Nanobody design against a DUF6301 family protein

Target, a DUF6301 family protein from Buchananella hordeovulneris: MAIFRVLPIERCLELITAWTEAPWPITTEQGWEIARTLGWEQDPNNTSLFYSELPRGDEGDCICNSMDGLTSWVSFPLATWASDEKEEVTAPAITKRAQQILELLAEMYGKSACVEFEGGVKSAEWELASGAVIEIHYSDKVLMATISSPEVVQILNDPRSDPDYERL

Starting nanobody, numbered sequentially along the chain: EVQLLESGGGLVQPGGSLRLSCAASGRLTFKLAEAWFRQAPGKERELVSEIISGGKINYADSVKGRFTISRDNSKNTLYLQMNSLKPEDTAVYYCNAIDITDDGKRFYWGQGTLVTVSS

The predicted pose of the binder on its target:
Amino acid sequence: MAIFRVLPIERCLELITAWTEAPWPITTEQGWEIARTLGWEQDPNNTSLFYSELPRGDEGDCICNSMDGLTSWVSFPLATWASDEKEEVTAPAITKRAQQILELLAEMYGKSACVEFEGGVKSAEWELASGAVIEIHYSDKVLMATISSPEVVQILNDPRSDPDYERL
Amino acid sequence: EVQLLESGGGLVQPGGSLRLSCAASGRLTFKLAEAWFRQAPGKERELVSEIISGGKINYADSVKGRFTISRDNSKNTLYLQMNSLKPEDTAVYYCNAIDITDDGKRFYWGQGTLVTVSS
């Protein structure tokens, strides 16, 4: 059984701002260096994965993905995945931290767009001046961040790229 | 456990087209990313195109304007439309999905489908 943790708000912001304030676009090596500076350890079996300070599973819990020698996107947890056995304790902790993060990012970057996905996970999204995009994915069991580089092309409001496209 | 199965590969002449499909055997919970990779003989596997959370799409420079990634959620299927094919597109094409579940991240890979572009 993994130990449940939610990162302190200051650490959450340190992780988020390390990526949102990066000089996008960045190279694969620049992305790996940011990850190492954050104390993440590269997974020896998959160079796109890193281990965070959260309790380890079988593989790295952070993703630092690349295309054409550039970092395309990074994704990392801000809490361990909650277990159902302790839901009365873990769900409020995750929910509280998620709300704190959303409020601080709204103060920093303005109003977000929020989309609910399958499984009850919500995503709040901000487009940054650099063209990078920060997303916070959250539910009562999940708290994660994803930063996508400006090199990520043409979300044309394209219905085919939207998870909900096929309903039309 | 979800399984991914690619289809649609084959032999085609330069300038031709193929459409690859990747069918998932079950429902993904929260798709952080879905992608097509390829591996040519003697080369490392490379990312060709991806759909990232929030609907963001990315293409390798070598395929921009020729390849189109799409999905049909009602069929749990990811597609890669490949137009204006060149001999350098010859490779085994793999689909990949990264799913976020209540108890962790799950990585899924298909077994691959061969695309050969030859005159």

All complexes described here were modelled, and the binding outcomes are predictions drawn from them rather than measurements.

Trial 1 made the replacement I100A in CDR3, and predicted binding was reduced. The isoleucine had rested against target V142 and M144, whereas the alanine met target W81 in a shifted pose. Binder R106 gained a backbone hydrogen bond to target E59, but binder T101 and K105 lost their hydrogen bonds to target W81 and D61. In this setting, shrinking the side chain seemed to unsettle the surrounding loop. The starting design remained the current lead.

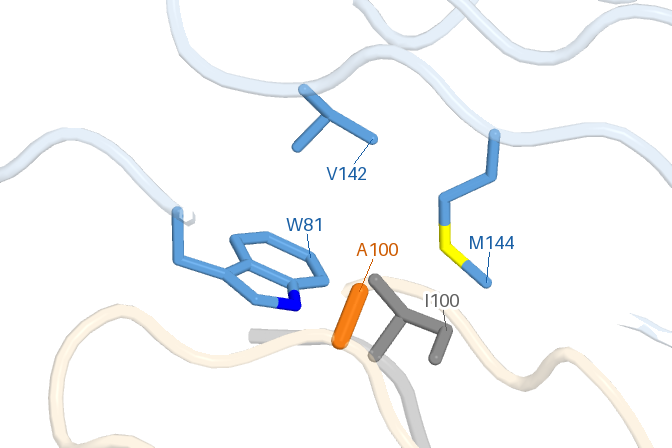
I100A with target W81, V142 and M144, showing the old side chain in gray, the new one in orange and the target residues in blue. Here and below, any dashes link polar atoms that lie close in one sampled model; the description keeps to bonds found in a majority of the models.

Trial 2 tested Y59H+I98R, in CDR2 and CDR3, and the modelled interaction became far weaker. Binder Y59 had only grazed target M67 and D68, while I98 had sat against target I63 and W73. The variant could not be placed reliably, so its contacts were unknown. A charged arginine plausibly suited that nonpolar patch poorly, but the two replacements were not separated, and neither was kept.

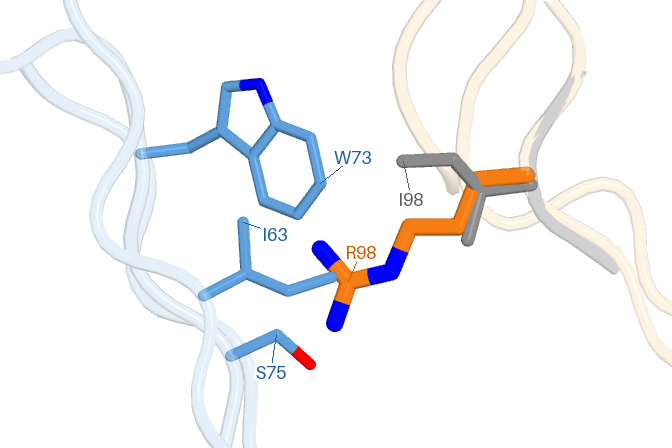
I98R laid onto the earlier design's pose, with target I63, W73 and S75.

In trial 3, L32I+S53E was predicted to bind much worse and was dropped. L32 in CDR1 had touched target W73, and S53 in CDR2 had hydrogen bonded to target E135. No dependable pose emerged. Repulsion between the new glutamate and target E135 was a reasonable suspect, although the different branching of isoleucine could also have mattered.

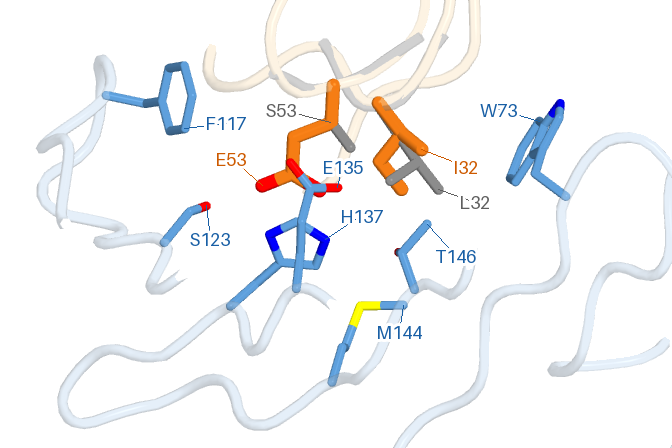
L32I+S53E laid onto the earlier design's pose, with target residues including W73, E135 and H137.

Trial 4, T101M in CDR3, reduced predicted binding. The threonine had made a backbone hydrogen bond with target W81, which the methionine only brushed, and neighbouring binder D102 no longer lay against target K141. Because the lost bond involved the backbone, the longer, unbranched side chain probably acted by altering the loop's shape. The current lead did not change.

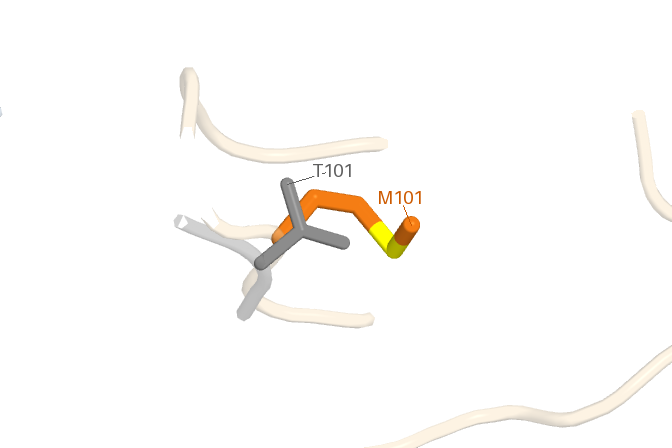
T101M, with no target residue close enough to be drawn.

Trial 5 introduced I57T in CDR2, and predicted binding was greatly reduced. The backbone of I57 had hydrogen bonded to the backbone of target V153. Threonine lost that bond and made only glancing contact with target V152 through I155. Threonine has the same backbone groups, so the larger, nonpolar isoleucine may have helped hold the two segments together. I57 was retained.

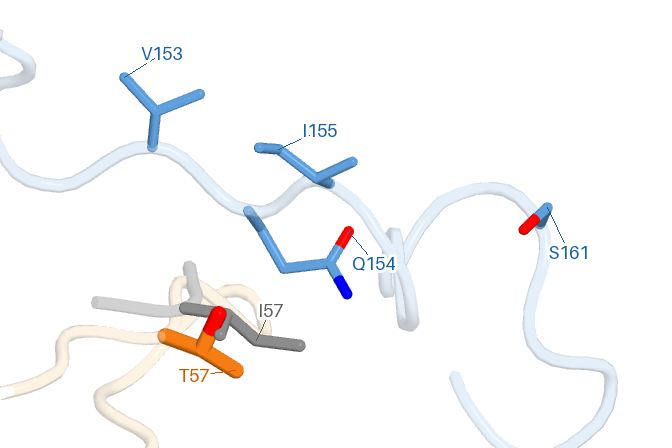
I57T beside target V153, Q154, I155 and S161.

With D102V in CDR3, trial 6 gave a much weaker modelled interaction. The aspartate had lain against target K141 and formed a salt bridge with it. Valine, which has no charge to offer, only skimmed that lysine and target W81, A82 and S83, and binder I98 also lost contact with target W73. An acidic residue here appeared to help seat the loop, and the valine was discarded.

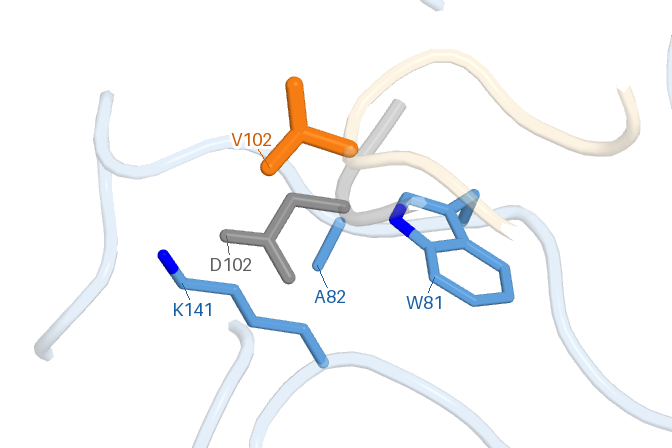
D102V with target W81, A82 and K141.

Trial 7 combined N58Y+F107E, and the variant was predicted to bind worse. In CDR2, the tyrosine kept the asparagine's contact with target M67 and added hydrogen bonds to the backbone of target S72 and S149. In CDR3, F107 had lain against target L49, E59 and I63, while the glutamate found no lasting partner. Binder K105 traded its hydrogen bond to target D61 for a salt bridge with target E59. Exchanging an aromatic ring for an acid on a partly nonpolar, partly acidic surface may have outweighed anything the tyrosine added. Neither replacement was carried forward.

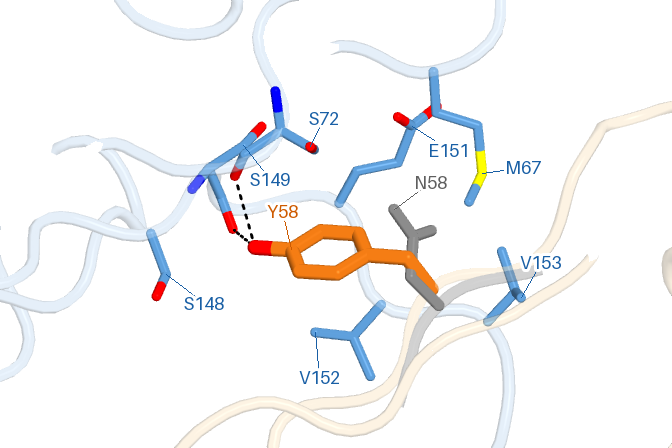
N58Y among target residues including M67, S72 and S149.

Trial 8 paired two CDR2 replacements, S53G+I57T, and predicted binding fell sharply. Glycine gave up the serine's hydrogen bond to target E135, and threonine again lost the backbone bond to target V153. Nearby, binder E50 and K56 lost contacts with target N65 and S148, respectively. Since I57T had caused a large drop alone, the cost of S53G could not be judged. The starting design was still the current lead.

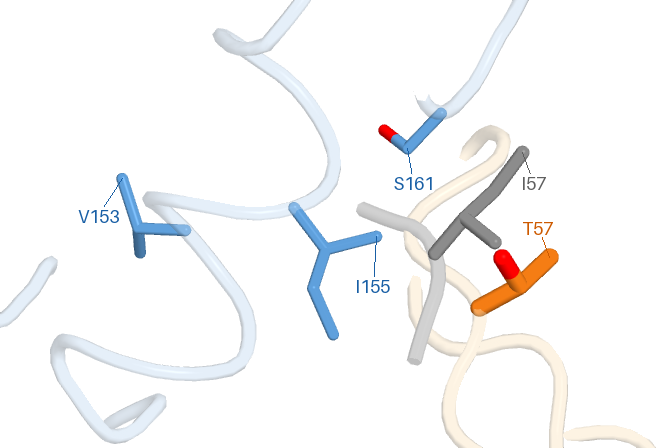
I57T with target V153, I155 and S161.

Trial 9 made K105I in CDR3, and predicted binding was improved. The lysine had hydrogen bonded to the backbone of target D61 and touched target I63 and W81. Isoleucine gave up that bond but lay against target W81 and M144, while binder L32 and I100 both gained contact with target H137. A compact hydrophobic side chain apparently suited these largely nonpolar neighbours better than a flexible, charged one. This variant became the current lead.

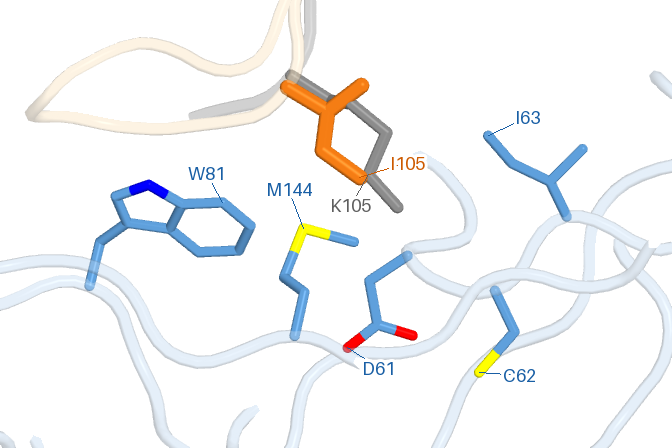
K105I with target D61, C62, I63, W81 and M144.

In trial 10, E50V+N58F in CDR2 made the modelled interaction far weaker than that of the new current lead. Binder E50 had hydrogen bonded to target N65 and W73, and N58 had touched target M67 and V152. The variant's placement was too uncertain to read contacts from. Valine cannot make the glutamate's side-chain hydrogen bonds, which offered one explanation, but the bulkier phenylalanine might have contributed. Both were dropped.

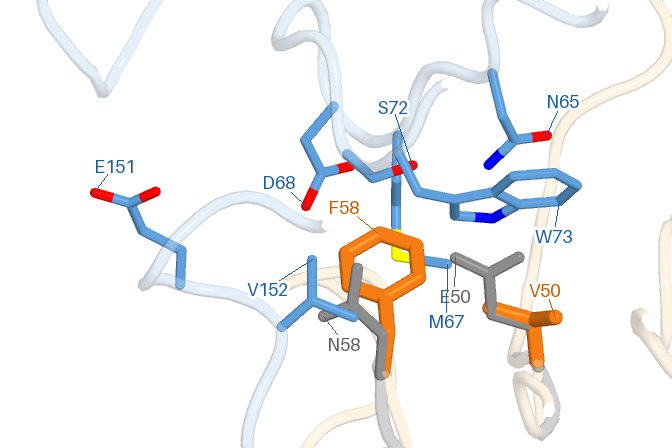
E50V+N58F laid onto the earlier design's pose, with target residues including N65, M67, W73 and V152.

Trial 11 tested K56R+I100A, which was predicted to bind better. In CDR2, the lysine had formed a salt bridge with target E135 and touched target S148 and V152. Arginine bridged to both E125 and E135 of the target, hydrogen bonded to its S148 and lay along its V133, V153 and Q154. In CDR3, the alanine kept contact with target M144 but gave up H137 and V142. The pose shifted, bringing binder T29 and D102 against target W81 and moving binder I105 off it.

Arginine's reach and broad charged group may have suited the pair of glutamates. However, I100A, unfavorable in the starting design, now sat in a loop carrying K105I, so the gain could not be assigned to either replacement alone. Both joined K105I in the current lead.

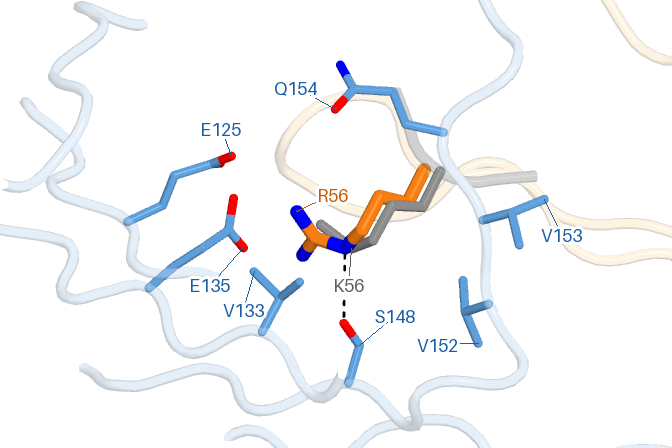
K56R among target residues including E125, V133, E135 and S148.

Trial 12 introduced F30Y+I105Y, and predicted binding was greatly reduced. In CDR1, Y30 kept the phenylalanine's contacts with target F117, V121 and H137 and added a hydrogen bond to that histidine. In CDR3, Y105 kept the isoleucine's contacts with target L49 and D61 and its backbone bond to target G60. It also reached target C62, I63 and M144 and hydrogen bonded to target S75. Meanwhile, binder L32 lost contact with S75, and binder D103 lost its backbone bond to target E59. Crowding was possible, but the contacts did not readily explain so large a drop. The pair was not kept.

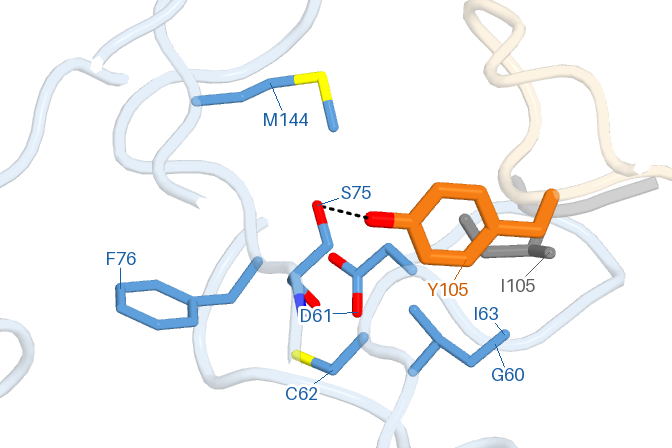
I105Y among target residues including G60, D61, I63, S75 and M144.

Trial 13, R56L in CDR2, left predicted binding essentially unchanged. Leucine kept only the contact with target V133, losing the salt bridges to target E125 and E135 and the hydrogen bond to target S148. This suggested that the polar network gave little net advantage over simple nonpolar contact, perhaps because charged groups must shed water to pair. The current lead kept R56.

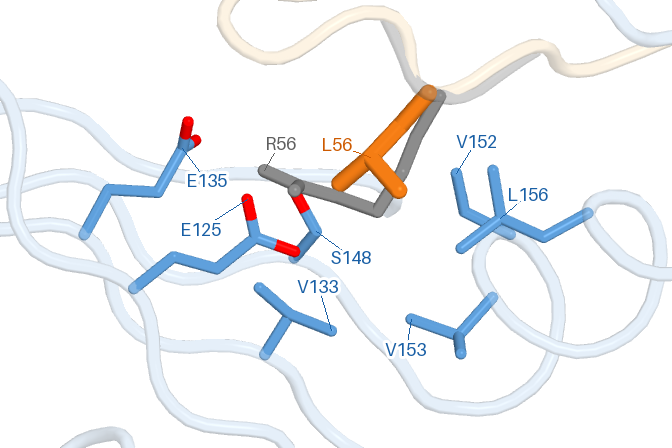
R56L with target residues including E125, V133, E135 and S148.

In trial 14, T101R+D102E in CDR3 was predicted to bind about as well as the current lead. Arginine lost the threonine's backbone hydrogen bond to target W81 and scarcely reached that residue, while glutamate leaned on it as aspartate had. Binder R56 gained contact with target V152. Unlike in trial 4, losing the bond carried no evident cost, possibly because the loop now sat differently. Neither replacement was adopted.

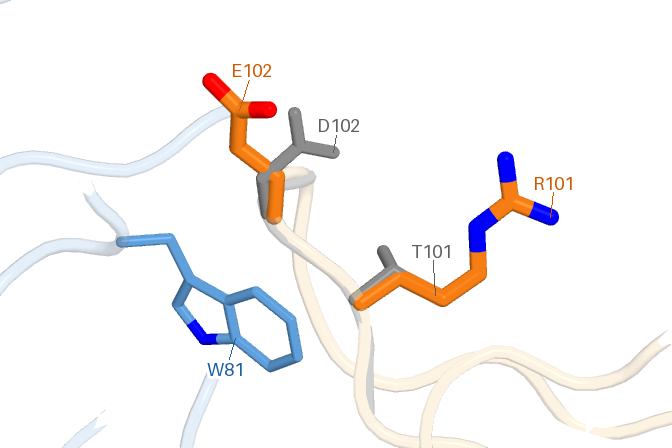
T101R+D102E beside target W81.

Trial 15 made E50H in CDR2, and the modelled interaction got weaker. The glutamate had hydrogen bonded to target N65, S72 and W73. Histidine kept only the bond to S72 and touched target M67. Further away, binder R56 and D103 lost their hydrogen bonds to target S148 and E59. A carboxylate can accept hydrogen bonds from several directions, which the histidine ring probably could not reproduce. E50 stayed.

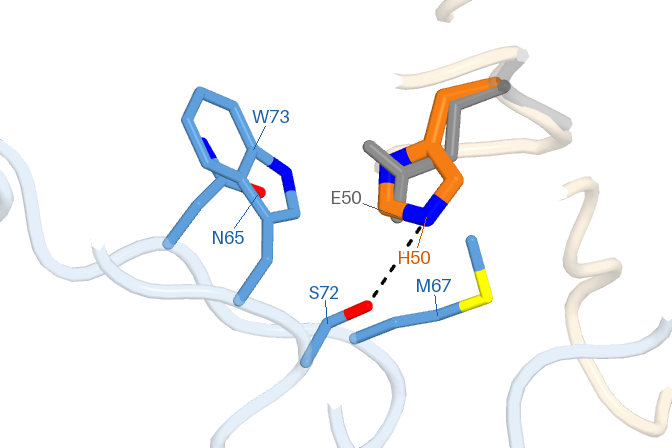
E50H with target N65, M67, S72 and W73.

Trial 16 tested D102E alone, and predicted binding held about level. Both acids rested against target W81, and binder R56 again picked up target V152. This CDR3 position seemed to tolerate a longer side chain of the same charge, so the result also suggested that T101R had been roughly neutral in trial 14. The current lead was unchanged.

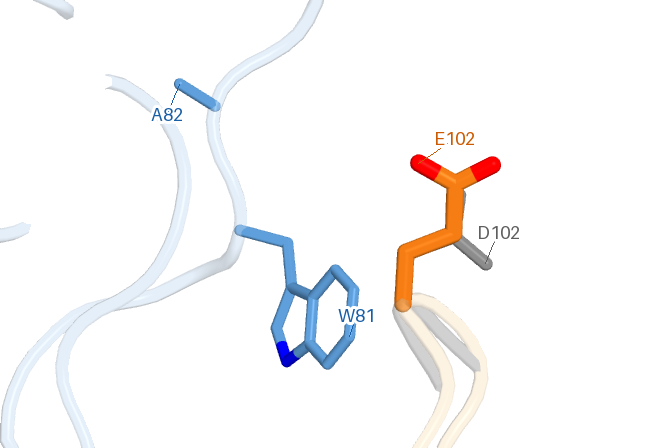
D102E with target W81 and A82.

Trial 17 placed T29Y+F30I in CDR1, with no appreciable change in predicted binding. Tyrosine touched target W81 as threonine had. Isoleucine kept the phenylalanine's contacts with target V121 and H137, lost target F117 and gained target W81 and V142, while binder D103 lost its backbone bond to target E59. One set of nonpolar contacts appeared to stand in for another, and the pair was not carried forward.

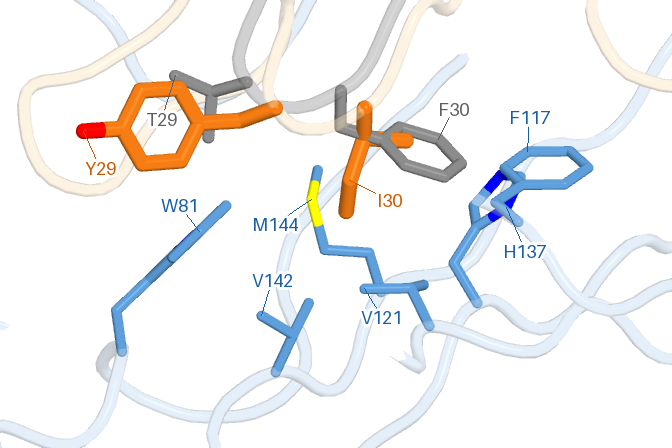
T29Y+F30I among target residues including W81, F117, V121, H137 and V142.

The best design overall came from trial 11. It carried K56R+I100A+K105I and was predicted to bind far better than the starting nanobody, with a confidently modelled interface.

Final nanobody: EVQLLESGGGLVQPGGSLRLSCAASGRLTFKLAEAWFRQAPGKERELVSEIISGGRINYADSVKGRFTISRDNSKNTLYLQMNSLKPEDTAVYYCNAIDATDDGIRFYWGQGTLVTVSS

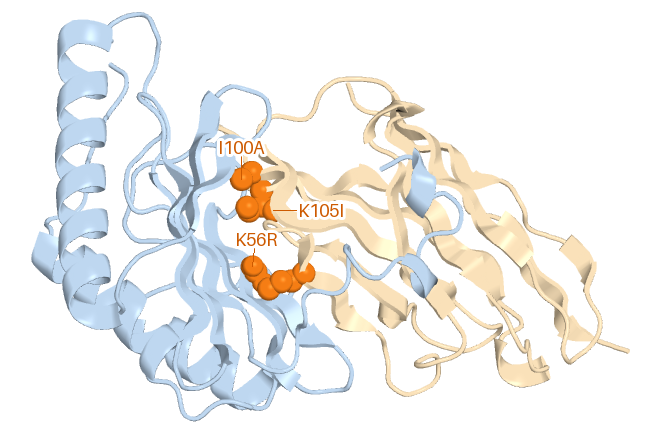
The whole final complex, with the target in pale blue, the binder in pale orange and the side chains that differ from the start as orange spheres.

Against this target, the predictions favored a CDR2 that kept its hydrogen bonds. The clearest cases were glutamate at binder position 50, facing target N65, S72 and W73, and isoleucine at 57, whose backbone paired with target V153. Binder S53 supplied a small hydrogen bond donor for target E135, though it was never changed alone. Binder position 56 was more permissive, with arginine and leucine faring alike beside target V133.

The predictions also favored nonpolar side chains over the target's L49, I63, W73 and M144, supplied by binder L32, I98, A100, I105 and F107. Of these, isoleucine at 105 was the only replacement shown to help by itself, and alanine at 100 succeeded only alongside K56R and K105I. Binder position 30 accepted phenylalanine or, together with T29Y, isoleucine against target V121 and H137, and binder position 102 accepted either acid.

The single replacements to avoid, on these predictions, were I57T, D102V and E50H, along with I100A and T101M in the starting design. Paired trials gave less direct warnings against a charge at binder position 98 or 107, an acid at 53, valine at 50 and tyrosines at both 30 and 105. Extra contacts alone did not reliably improve predicted binding, particularly when existing ones were lost nearby.